Scientist: The target is a DUF1722 domain-containing protein from Peptoniphilus, possibly just one domain of it. What is the site like?

Colleague: It spans several helices and neighbouring loops, mixing hydrophobic and charged side chains. All structures and binding outcomes here are model predictions, not measurements.

Scientist: The target sequence is: MNTFKRIEINLLEKFGVSEKSFEKLDNFEKRKIVTKIFLIEELEEIKNNKRQLSELIKFHARNKYLYFCYDINKKDELGRIIANSKSKNLEKVFEDYKKVLLEILDEPITKGRAVNAYFHIFGYFRSDLSEDEKADYFRIINEFEKTNISDFEIRNKLFEFSKNIKKNIFQTSSY

The starting binder, a 63-residue minibinder and our first baseline, is: MIEKLKELIKRYKNGEIDADDLYYLMKKEIRDSGTDDPEELSQAKLLLRRGIQYIAFDEIENS

In silico complex, binder last:
Amino acid sequence: MNTFKRIEINLLEKFGVSEKSFEKLDNFEKRKIVTKIFLIEELEEIKNNKRQLSELIKFHARNKYLYFCYDINKKDELGRIIANSKSKNLEKVFEDYKKVLLEILDEPITKGRAVNAYFHIFGYFRSDLSEDEKADYFRIINEFEKTNISDFEIRNKLFEFSKNIKKNIFQTSSY
Amino acid sequence: MIEKLKELIKRYKNGEIDADDLYYLMKKEIRDSGTDDPEELSQAKLLLRRGIQYIAFDEIENS
Repeated sequence: MNTFKRIEINLLEKFGVSEKSFEKLDNFEKRKIVTKIFLIEELEEIKNNKRQLSELIKFHARNKYLYFCYDINKKDELGRIIANSKSKNLEKVFEDYKKVLLEILDEPITKGRAVNAYFHIFGYFRSDLSEDEKADYFRIINEFEKTNISDFEIRNKLFEFSKNIKKNIFQTSSY
Repeated sequence: MIEKLKELIKRYKNGEIDADDLYYLMKKEIRDSGTDDPEELSQAKLLLRRGIQYIAFDEIENS
């Protein structure tokens, strides 16, 4: 039995997802559930064992453009929680952040909406990219749209773009 | 311990070891470290979860 299946079953049960229902989902929905589980688990670990606002700020920075794919207004709400955090109890800040994050990650998005968001995010980099980089990025998004591949390659490309242009847009692609 | 866990994830991502090896070797490294430092254990837990997440995404992609 492969390692993912053993671990996936335990994680799915923790979040109330049956193995039967998970296996019937398309790959995009499967990735969405896995992303939710691991983001929430990471946030809880930071809250319980690091207990520092700086760690929440880093968590936000590396994930904020993933949130953009879901809901730009709620992504901005998370940003406001961070921005207003210096005047608030740290436990409350983490609780407020988690509440909004769960709302974002539970939103019904489709693969098509994710594709559109990735095209929109590309606009932040467009003027700074070579023609080859632009073509390669469009190729990867088209492949994501047409096949069962994950959006890992898209996220890795966005990370490479942000590193080369020194923009802090996609720090989370390092996973 | 921490640097070894990071190296194991890198080797997995490079195709040098498979998912079962990554999972086994990371858990073995944590067990064999003998550390009682809560901060180090927390960091190791996060790295183990990151490795498992990479495995999960690869298995979904290949299904």

The first round makes two substitutions in the binder, Asp20His in helix 2 and Glu59Leu in helix 3. Asp20 grazes target Met1, Asn2 and Arg6, and Glu59 grazes target Asn2 and Thr3. How does the variant compare?

Colleague: Its predicted affinity falls short of the baseline. No reliable pose emerges, so contacts cannot explain why.

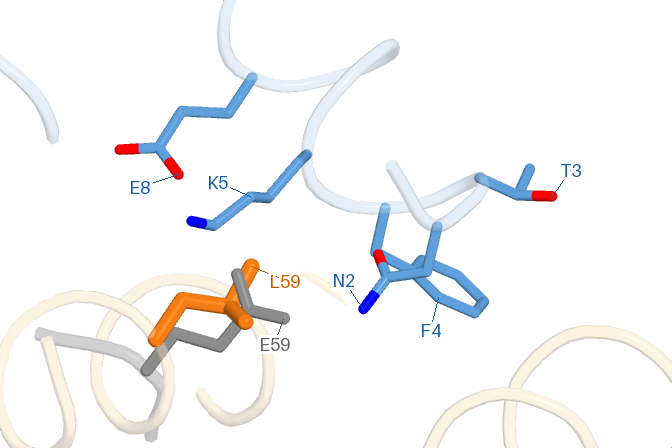
Glu59Leu near target Asn2, Thr3 and Phe4, with old side chains gray, new ones orange and target residues blue. Each close-up shows one of several predicted models, with close polar atoms joined by dashes; the description keeps to bonds found in a majority of the models.

Scientist: Helix 3's Ile60 rests against target Asn27, Lys30 and Arg31, its backbone hydrogen-bonding to Asn27. Does Ile60Asn improve or spoil binding?

Colleague: It spoils predicted binding badly, leaving the pose uncertain. A polar amide probably suits the carbon stems of those target side chains poorly.

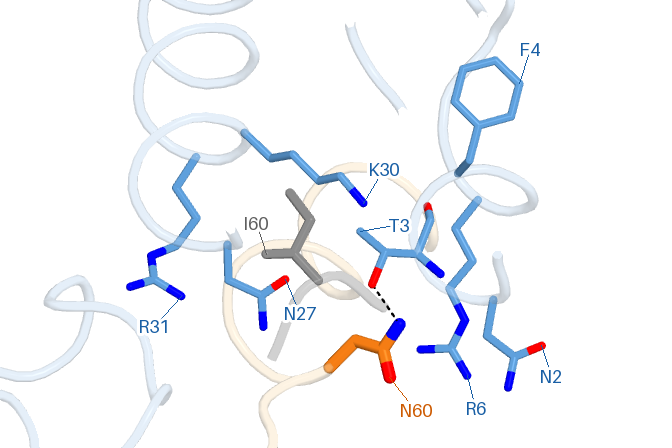
Ile60Asn with target Asn27, Lys30 and Arg31.

Scientist: Also in helix 3, Gln43 has no lasting partner and Glu61 lies against target Ile149. What is the effect of Gln43Asp with Glu61Asp?

Colleague: Positive in the prediction, so both enter the baseline. Asp43 forms a salt bridge with target Lys50. Asp61 forms one with target Arg31, keeps Ile149 and hydrogen-bonds to Ser150's backbone. Together these plausibly outweigh binder Ser63's lost hydrogen bond to target Asn27.

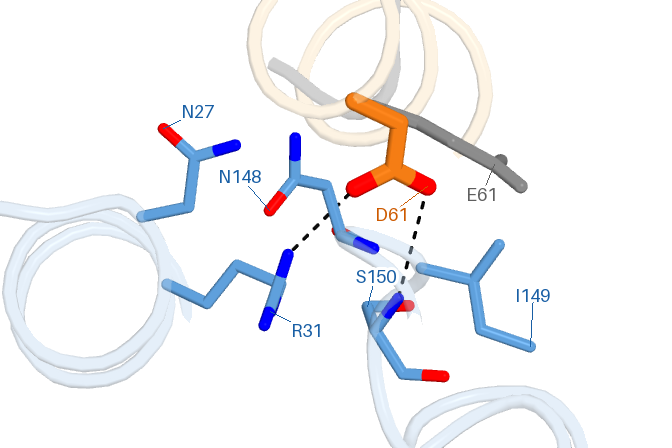
Glu61Asp with target Arg31, Ile149 and Ser150.

Scientist: How does Ile55Asp with Asp61Thr compare? Ile55 only brushes target Phe4, and Asp61 has the contacts you just described.

Colleague: It trails the baseline in the model. Asp55 skims target Thr3 and Arg6, while Thr61 contacts target Asn148 and Ile149. The missing Arg31 bridge may matter, though neither substitution is isolated.

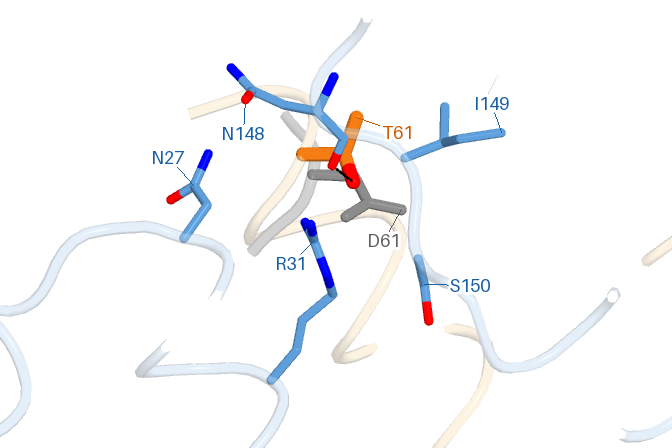
Asp61Thr with target Arg31, Asn148 and Ile149.

Scientist: Glu59 now leans on target Phe4. Does Glu59Asp help or hurt?

Colleague: It seems to do neither in the prediction, so Glu59 stays. Asp59 sits near the like-charged target Glu8, and binder Asp61 loses target Ile149 and Ser150, suggesting those contacts count for little.

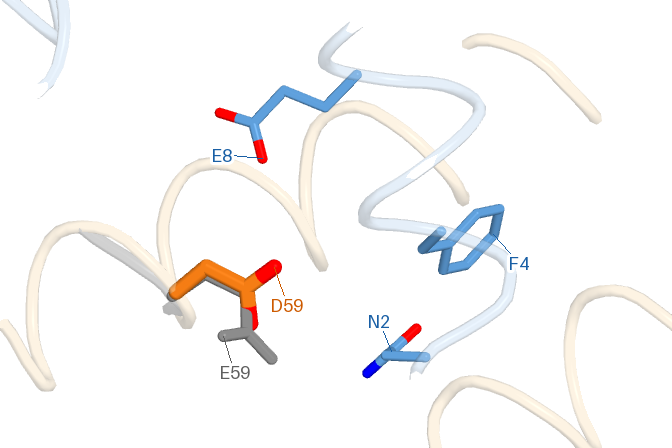
Glu59Asp with target Phe4 and Glu8.

Scientist: Ser42 hydrogen-bonds to target Glu45, and Asp43 pairs with target Lys50. What is the effect of Ser42Asp with Asp43Ala?

Colleague: Negative, by the model. Asp42 takes over Lys50 but approaches target Glu55, and Ala43 finds no partner. Repulsion and the lost hydrogen bond may outweigh binder Arg49's new bridge to target Glu45.

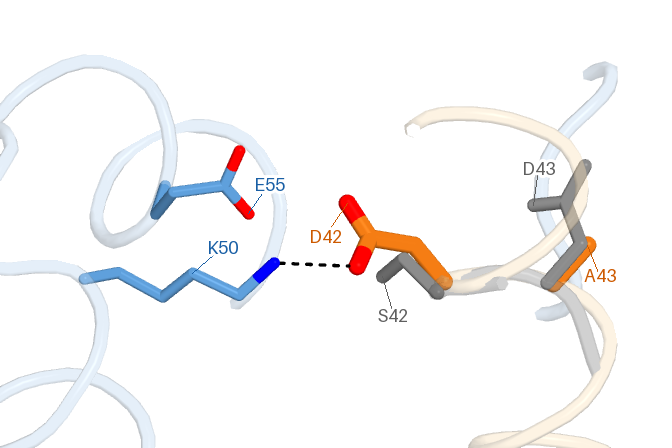
Ser42Asp and Asp43Ala with target Lys50 and Glu55, the old binder laid onto the new pose.

Scientist: Glu39, early in helix 3, hardly reaches target Lys50. How does Glu39Asn compare?

Colleague: It is predicted to outperform the baseline, and is kept. Asn39 only grazes target Asn49 and Lys50, so contacts leave the gain unexplained.

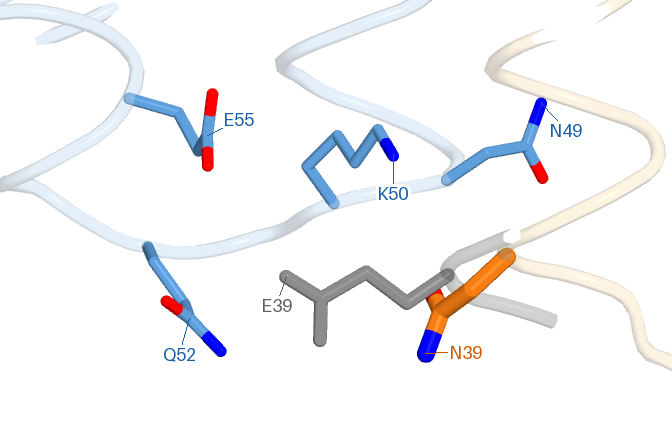
Glu39Asn with target Asn49 and Lys50.

Scientist: Lys45 lies along target Glu45 in a salt bridge, and Gln53 rests on target Phe38. Does Lys45Arg with Gln53Gly improve or spoil things?

Colleague: It improves computed binding, and both carry forward. Arg45 preserves those contacts, while Gly53 hardly meets Phe38. Arginine may pair better with the acid, or glycine may relieve crowding.

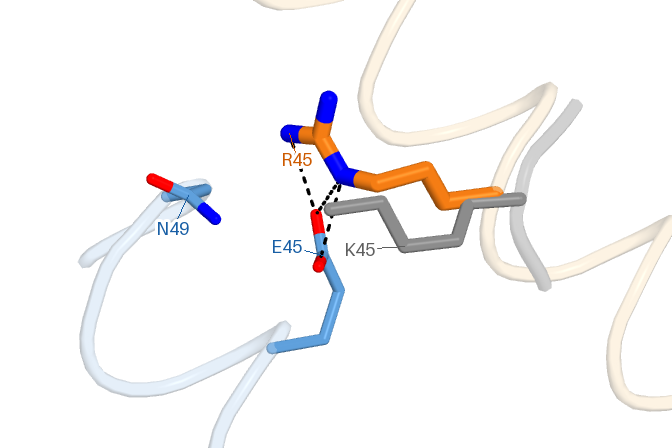
Lys45Arg with target Glu45 and Asn49.

Scientist: What about Arg45Phe with Ile52Leu? Arg45 holds that bridge, and Ile52 sits against target Phe38.

Colleague: The predicted effect is strongly negative. Leu52 still meets Phe38, but Phe45 scarcely reaches target Glu45, making the lost charge pair the likelier cause.

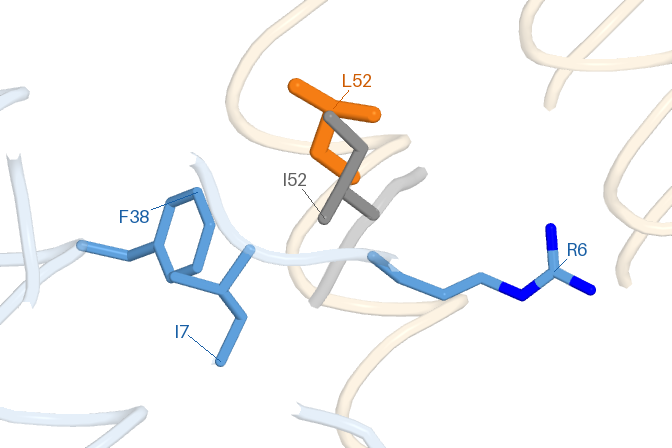
Ile52Leu with target Ile7 and Phe38.

Scientist: Ile55 currently has no stable contact, and Asp61 bridges to target Arg31. How does Ile55Leu with Asp61Leu compare?

Colleague: It falls far below the baseline in the model, with no dependable pose. Leucine cannot pair with Arg31, which may contribute.

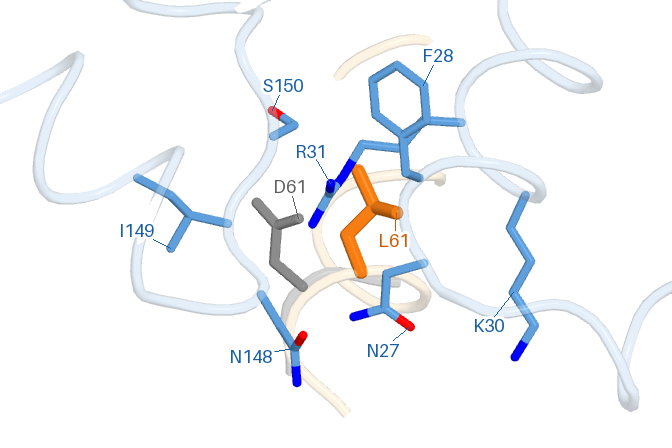
Asp61Leu near target Asn27 and Arg31, the variant laid onto the earlier design's pose.

Scientist: Ile60 now nestles against target Asn27, Lys30, Arg31 and Val34. Does Ile60Leu help or hurt?

Colleague: It hurts predicted binding. Leu60 keeps the backbone hydrogen bond but packs only against Lys30 and Arg31. Since leucine costs less than asparagine, both hydrophobicity and isoleucine's branching probably matter.

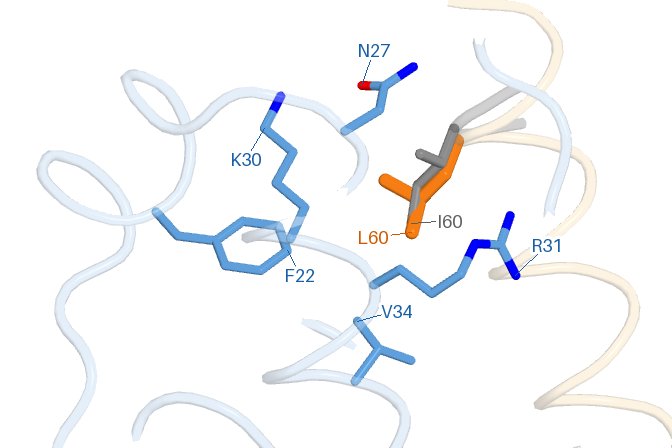
Ile60Leu with target Asn27, Lys30, Arg31 and Val34.

Scientist: Ser42 hydrogen-bonds to target Glu45 and touches target Lys50, while Arg45 bridges to the same glutamate. What is the effect of Ser42Asp with Arg45His?

Colleague: Strongly negative, the model says. Asp42 pairs with target Lys50 and Lys58 but again nears Glu55. His45 has no steady partner, and binder Ile60 loses its hydrogen bond. Giving up both links to target Glu45 probably costs more than the new bridges return.

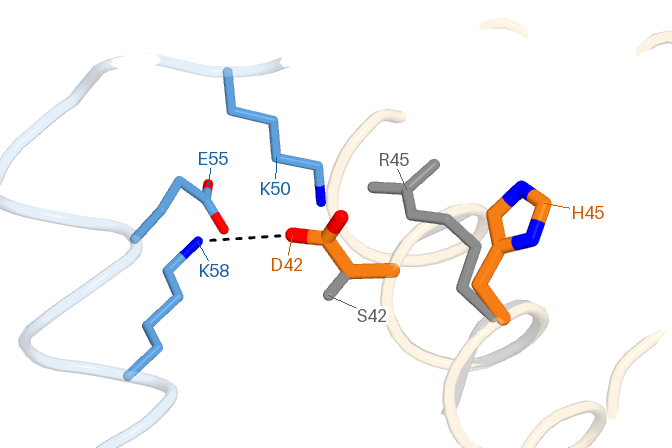
Ser42Asp and Arg45His with target Lys50, Glu55 and Lys58, the old binder laid onto the new pose.

Scientist: Phe57, in helix 3, covers target Arg31 and Val34. How does Phe57Asn compare?

Colleague: Its predicted affinity is far below the baseline's. Asn57 only brushes those residues and target Ser150, so the ring's broad nonpolar surface is probably missed.

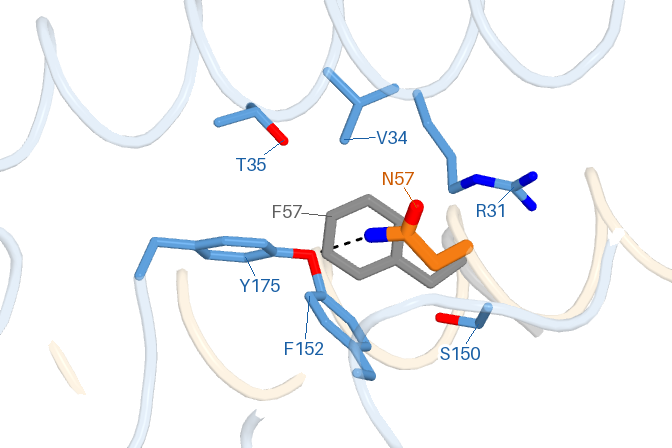
Phe57Asn with target Arg31, Val34 and Ser150.

Scientist: Asp20 has no lasting contact now, and Asp61 pairs with target Arg31. Does Asp20Ser with Asp61Asn improve or spoil binding?

Colleague: The prediction is that it spoils it. Ser20 hydrogen-bonds to target Arg6, and Asn61 to target Arg31 and Asn148's backbone. Despite added packing elsewhere, the Arg31 salt bridge goes, as does binder Arg50's bridge to target Glu42. Neutral hydrogen bonds may be poor replacements.

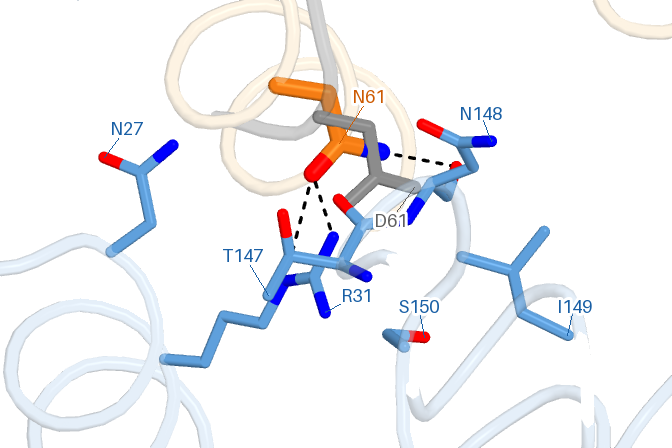
Asp61Asn with target Arg31 and Asn148.

Scientist: Arg49 bridges to target Glu41 and Glu45, and Arg50 to target Glu42, though near target Arg62. What is the effect of Arg49Glu with Arg50Ile?

Colleague: Strongly negative in the model, and the pose is unresolved. Removing two positive charges and adding an acid probably sets the binder against this glutamate cluster.

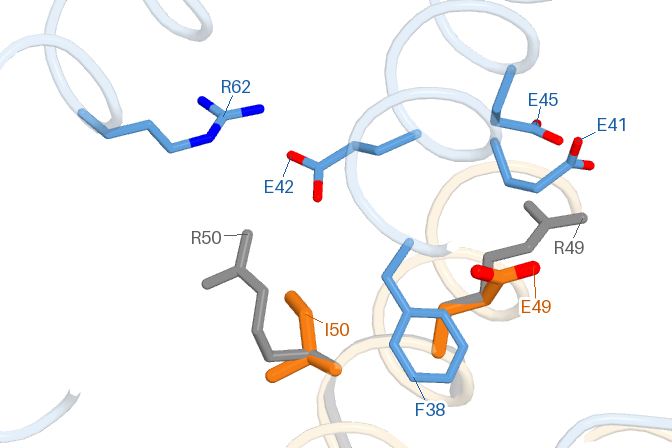
Arg49Glu and Arg50Ile near target Glu41, Glu42 and Glu45, the variant laid onto the earlier design's pose.

Scientist: Lys6, in helix 1, has no steady partner, and Leu46 lies against target Glu42 and Glu45. How does Lys6Met with Leu46Ile compare?

Colleague: It beats the baseline in the prediction, and both are kept. Met6 grazes target Ile169, and binder Ile46 adds target Phe170 to its contacts. Binder Ile52 also meets target Ile7, and binder Tyr54 and Phe57 gain hydrogen bonds. A snugger overall fit is plausible, but neither substitution can be credited alone.

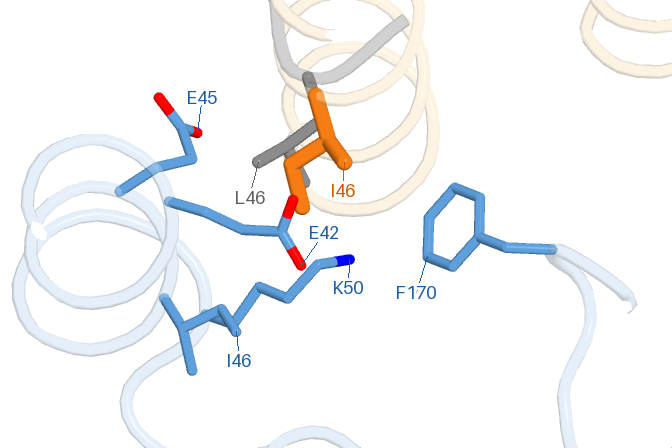
Leu46Ile with target Glu42, Glu45 and Phe170.

Scientist: Ile52 touches target Ile7 and Phe38. Phe57 covers target Arg31, Val34 and Tyr175, its backbone hydrogen-bonding to Arg31. Does Ile52Val with Phe57Gly help or hurt?

Colleague: It hurts computed binding. Val52 retains only Phe38, and Gly57 makes no lasting contact. Both remove nonpolar surface, the likely cost.

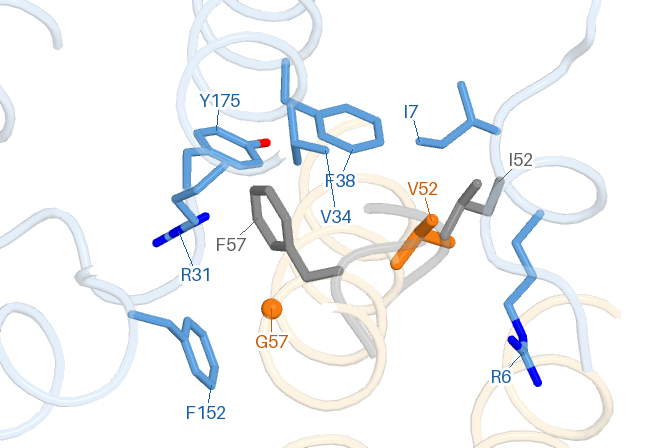
Ile52Val and Phe57Gly with target Ile7, Val34, Phe38 and Tyr175.

Scientist: Which design is best overall?

Colleague: The one carrying Lys6Met, Glu39Asn, Gln43Asp, Lys45Arg, Leu46Ile, Gln53Gly and Glu61Asp. It is predicted to bind far better than the start, with a confidently modelled interface.

Its sequence is: MIEKLMELIKRYKNGEIDADDLYYLMKKEIRDSGTDDPNELSDARILLRRGIGYIAFDEIDNS

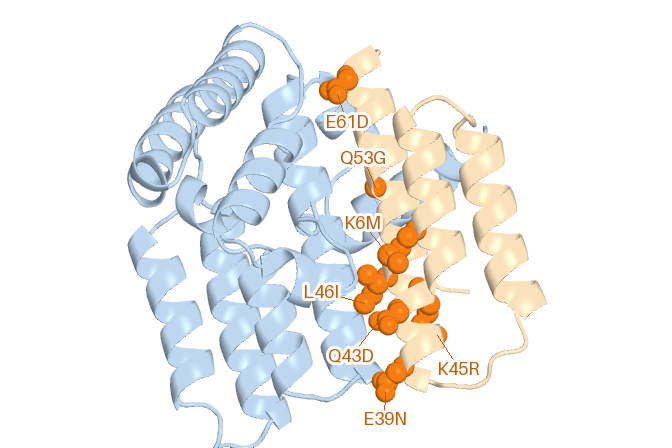
The final complex, target pale blue and binder pale orange, with side chains that differ from the start as orange spheres.

Scientist: So what does this target want from a binder?

Colleague: The predictions favor an interface carried by helix 3. They favor arginines at binder positions 45, 49 and 50 facing the target's glutamates, Ser42 hydrogen-bonding to target Glu45, and aspartates at 43 and 61 for target Lys50 and Arg31. For packing, they favor isoleucines at 46 and 52, against target Phe170 and Phe38, with Phe57 and Ile60 around target Arg31. The clearest single-substitution evidence is for those last two, since most other positions change in pairs. The predictions argue against an acid at 42, removing the charges at 45, 49, 50 or 61, shrinking the side chain at 57, and replacing Ile60, even with leucine.